Reshaping a nanobody interface against Archease

The target was a bacterial Archease, possibly a single domain of it: MLKHNAGFKELEHTADVALEVWGPTMESLLEQAAKGMYSITQTELQEQKRTQMEIHLEALDLEGLLVDFLNELLYLGESQRLAFDEYKITVNDKNLSAIITGAPVKRQVKEIKAVTYHNLNIHKTENGLLVRIVFDV

The starting binder was a nanobody (VHH): QVQLVESGGGLVQPGGSLRLSCAASGFTFSDSSMNWYRQVPGQGLEWVTSILRDGTPLYADSVKGRFTVSRDNPKSTVSLQMNSLKPEDTGVYYCMAREVGKRGGYHWGQGTQVTVSS

Residues are numbered sequentially along each chain, not by an antibody scheme. The site took in a target strand carrying Glu54, His56, Leu57 and Glu58, the adjoining loop residues Ala59 and Leu60, and the helical residues Glu72, Tyr75 and Gln80, with a further contact at Tyr117. The nanobody met this surface with its three binding loops, CDR1 to CDR3, and part of its framework.

None of these binders was made or assayed; all structures and binding effects are predictions. Each variant was compared with the reference, the best design up to that point, which was initially the starting nanobody.

1. The swap p.Val100Lys, in CDR3, was predicted to diminish binding sharply. Val100 had rested against target Glu58, Ala59 and Leu60, whereas the lysine variant could not be placed on the target with confidence. A positive charge near a glutamate can look attractive, but this spot probably suited a compact, nonpolar side chain better.

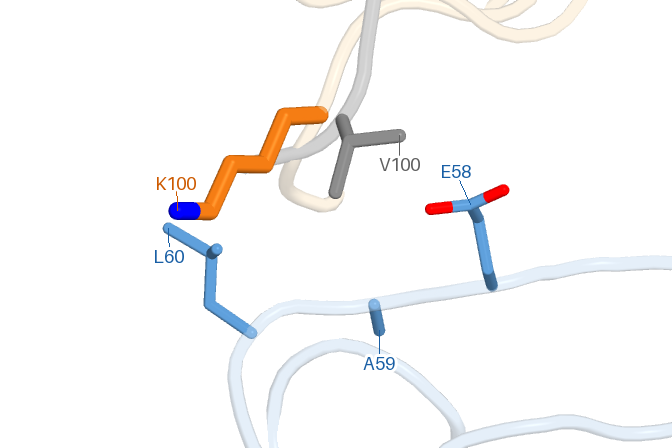
The p.Val100Lys swap, overlaid on the earlier pose, with the old side chain gray, the new one orange and target Glu58, Ala59 and Leu60 blue. Throughout, dashed lines are the polar contacts of just the one model drawn; only those that persist from model to model count as bonds in the text.

2. In CDR1, p.Ser33Tyr ranked far lower than the reference. The small serine had sat against target Glu58, and no reliable binding arrangement emerged with tyrosine. There may have been too little room for an aromatic ring so close to the strand.

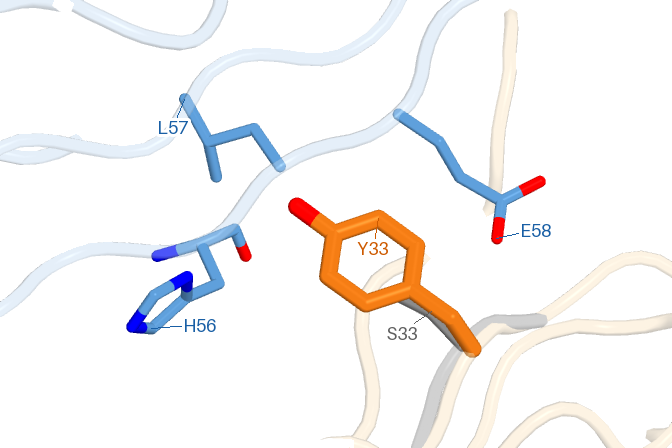
The p.Ser33Tyr swap, overlaid on the earlier pose, beside target His56, Leu57 and Glu58.

3. The CDR2 variant p.Arg53Leu was predicted to bind more weakly. Arg53 had engaged target Glu58 through packing, a backbone hydrogen bond and a salt bridge, the pairing of opposite charges. Leucine cannot form that bridge, which may be why the variant's placement became uncertain.

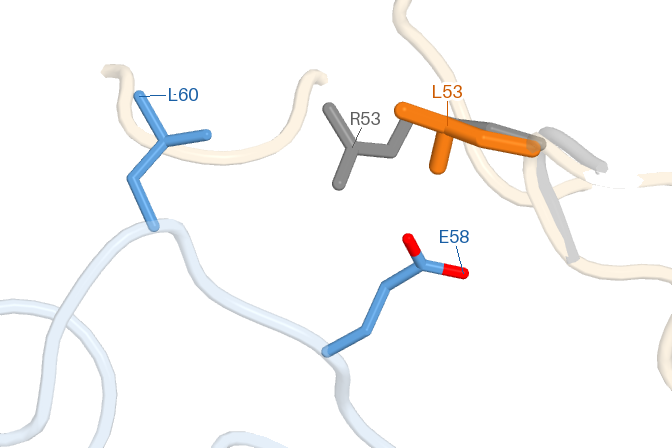
Target Glu58 and Leu60 with p.Arg53Leu, superimposed on the earlier pose.

4. Also in CDR2, p.Ser50Gly ranked lower. Ser50 had only grazed target His56, yet the glycine variant lacked a dependable pose. So faint a contact does not explain the result, though glycine's flexibility might have loosened the base of the loop.

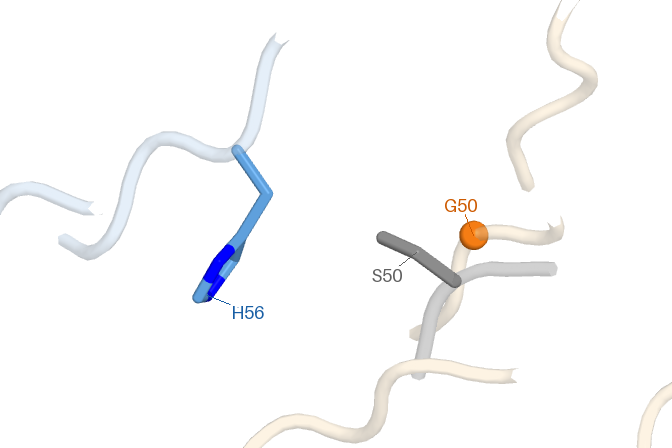
The p.Ser50Gly swap next to target His56.

5. Removing a CDR2 side chain with p.Arg53Gly was predicted to be deleterious. Glycine could in principle keep a backbone hydrogen bond to target Glu58, but it offers neither arginine's charge nor its packing surface. The modelled complex was unreliable, suggesting that the backbone alone was not enough.

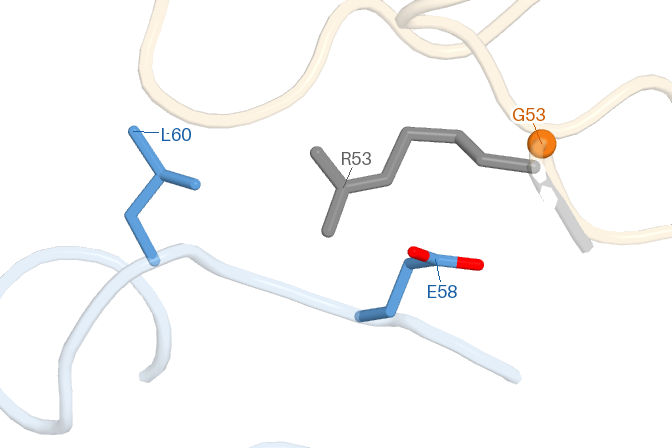
The p.Arg53Gly swap, laid over the earlier pose, near target Glu58 and Leu60.

6. With p.Arg53His, the nanobody ranked far lower and had no convincing placement. Histidine is shorter than arginine and mostly uncharged at neutral pH, so it was probably a poor partner for target Glu58. The contacts do not show why it fared worse than leucine or glycine.

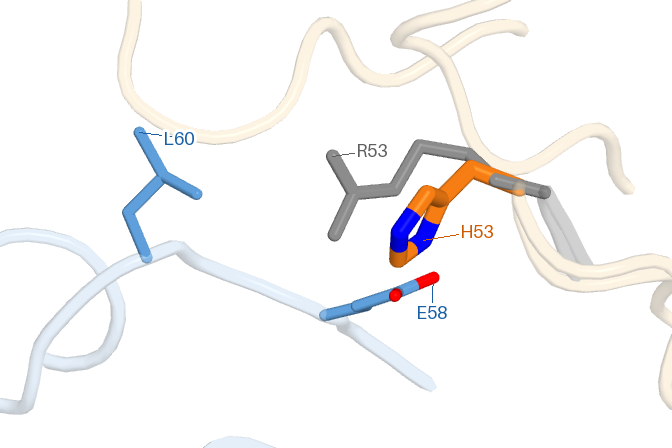
A close view of p.Arg53His with target Glu58 and Leu60.

7. The CDR2 swap p.Leu52Arg was predicted to boost binding. Leu52 had lain against target Glu58; arginine kept that contact and also reached target Asn95. Elsewhere, binder Tyr106 gained a hydrogen bond to the backbone of target Asp68. A longer side chain with a polar end appeared to suit this patch, although the distant bond may also have contributed. This variant became the reference.

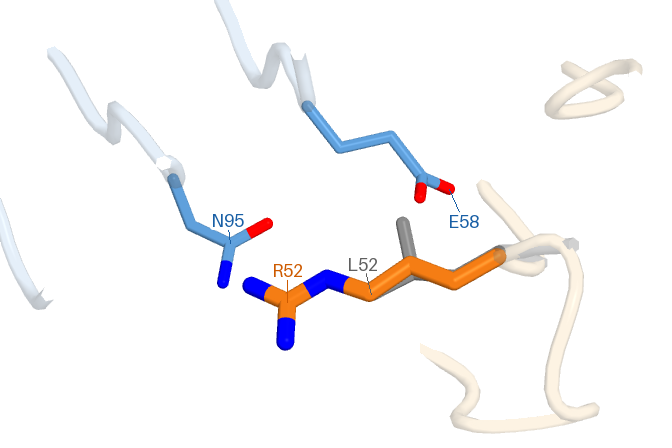
The p.Leu52Arg swap alongside target Glu58 and Asn95.

8. Adding p.Ser50Thr gave a design that ranked higher. Threonine, like serine, only brushed target His56, and binder framework residue Leu45 lost its contact with target Gln80. These contacts do not account for the gain. Threonine keeps the hydroxyl and adds a methyl group, which perhaps steadied CDR2 where glycine had loosened it. The new reference carried both Thr50 and Arg52.

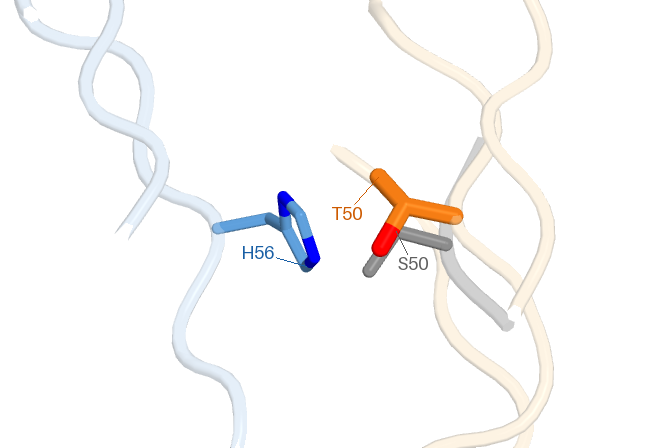
Target His56 beside the p.Ser50Thr swap.

9. In CDR3, p.Arg103Met was predicted to be roughly neutral. Arg103 made only marginal contact with target Tyr117 in the reference, while methionine settled against that residue. Methionine often pairs well with aromatic rings, but the closer contact brought no clear advantage, and Arg103 was kept.

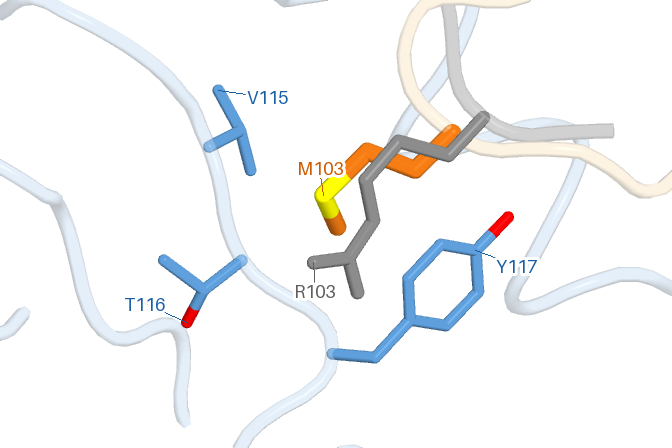
The p.Arg103Met swap with target Val115, Thr116 and Tyr117.

10. The variant p.Arg53Thr was predicted to bind more weakly than the reference. Threonine preserved the packing and the backbone hydrogen bond to target Glu58, and it made another hydrogen bond in place of the salt bridge. Since the other contacts at this position survived, the comparison pointed to arginine's charge as the missing ingredient, in keeping with the leucine, glycine and histidine variants.

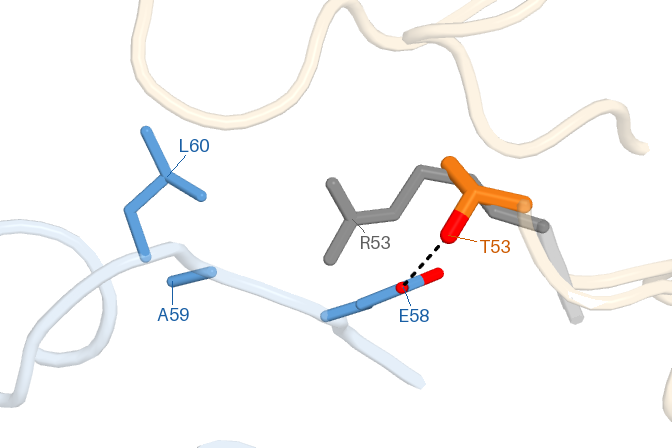
A close view of p.Arg53Thr with target Glu58, Ala59 and Leu60.

11. The CDR3 swap p.Arg98Phe was predicted to be strongly deleterious. Arg98 had linked two parts of the target, leaning on Leu57 in the strand while forming a salt bridge with helical Glu72. Phenylalanine offers a nonpolar surface but no charge to pair with the glutamate, a likely reason why no trustworthy pose was found.

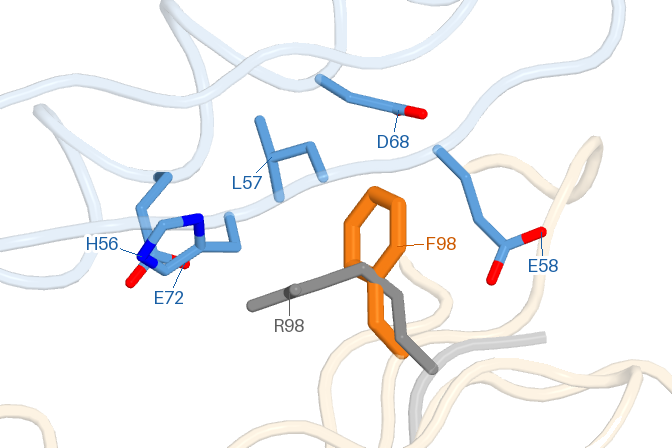
The p.Arg98Phe swap among target His56, Leu57, Glu58, Asp68 and Glu72.

12. At the same position, p.Arg98Met ranked far lower. Methionine resembles arginine's flexible stem and might have kept the contact with target Leu57, yet this variant could not be positioned reliably either. With both a rigid and a flexible uncharged residue faring badly, the lost bridge to target Glu72 seemed the common cause.

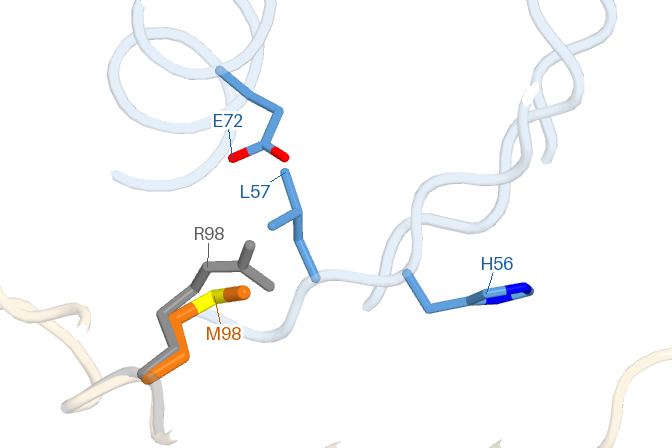
The p.Arg98Met swap, overlaid on the earlier pose, with target His56, Leu57 and Glu72.

13. With p.Arg52Tyr in CDR2, the nanobody was predicted to bind more tightly. Tyrosine retained the contacts with target Glu58 and Asn95 and added one with target Leu57. The progression from leucine through arginine to tyrosine suggested that covering more surface mattered more here than positive charge. Tyr52 replaced Arg52 in the reference, alongside Thr50.

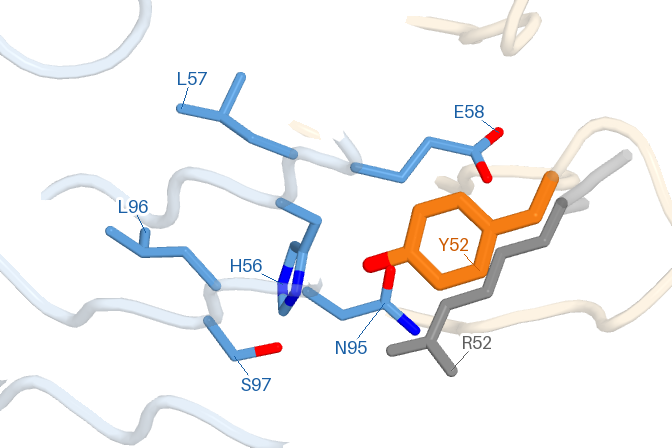
The p.Arg52Tyr swap with target His56, Leu57, Glu58, Asn95, Leu96 and Ser97.

14. Repeated on this updated reference, p.Arg98Phe again ranked far lower. Arg98 had still been touching target Leu57 and pairing with target Glu72, and its replacement once more left the pose in doubt. The broader packing of binder Tyr52 apparently could not compensate for that loss.

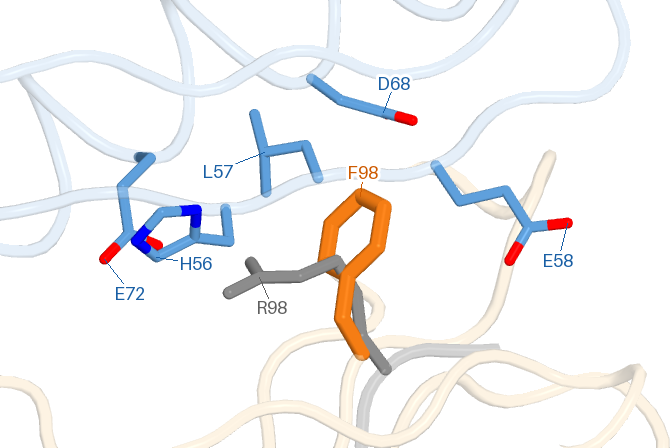
Target His56, Leu57, Glu58, Asp68 and Glu72 around p.Arg98Phe.

15. The CDR2 swap p.Thr50Gln was predicted to diminish binding greatly. Thr50 had lain just within reach of target His56, but the longer glutamine produced no credible complex. Taken with glycine, serine and threonine, this suggested a confined position that benefited from a little bulk but could not accommodate a long polar side chain.

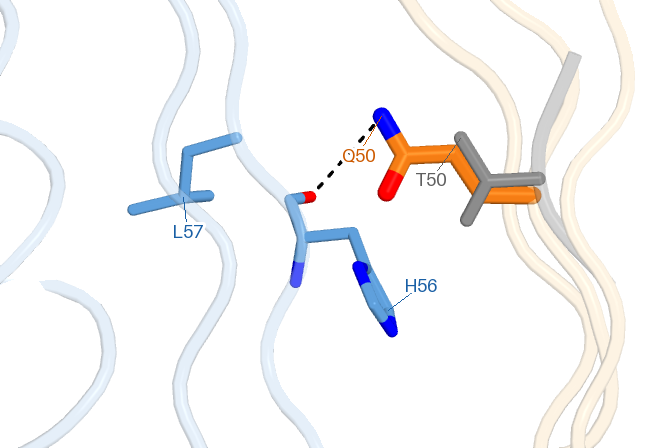
The p.Thr50Gln swap next to target His56 and Leu57.

The best design overall was variant 13: QVQLVESGGGLVQPGGSLRLSCAASGFTFSDSSMNWYRQVPGQGLEWVTTIYRDGTPLYADSVKGRFTVSRDNPKSTVSLQMNSLKPEDTGVYYCMAREVGKRGGYHWGQGTQVTVSS

It differed from the starting nanobody by p.Ser50Thr and p.Leu52Tyr and ranked far higher, although confidence in its predicted interface was only moderate.

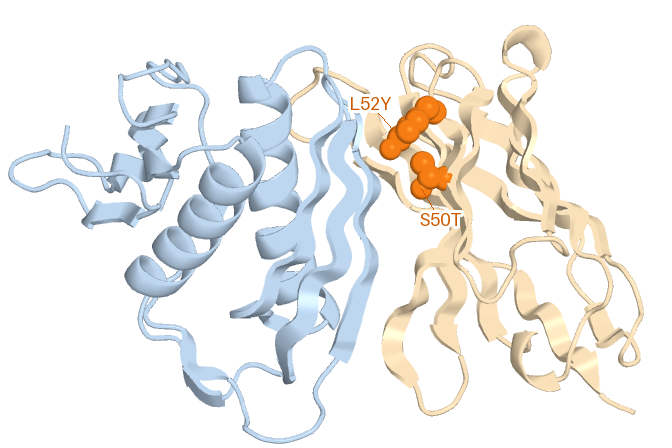
The whole final complex, with the target pale blue, the binder pale orange and the changed side chains, Thr50 and Tyr52, as orange spheres.

For this face of Archease, the predictions favored a binder that met two acidic residues with arginines: Arg53 for target Glu58, and Arg98 for target Glu72. Around these anchors they favored a broad aromatic side chain at binder position 52, spanning target Leu57, Glu58 and Asn95, and a short, branched threonine at position 50. The small Ser33 and the nonpolar Val100 completed the binder's packing around target Glu58 and the adjoining loop. Binder Trp47 and Leu58 also covered the target strand, and Trp108 both packed against and hydrogen-bonded to target Tyr75, though none of these three was varied. The predictions argued against trading either anchoring arginine for an uncharged residue, and against placing a large ring at binder position 33, lysine at 100, or glycine or glutamine at 50.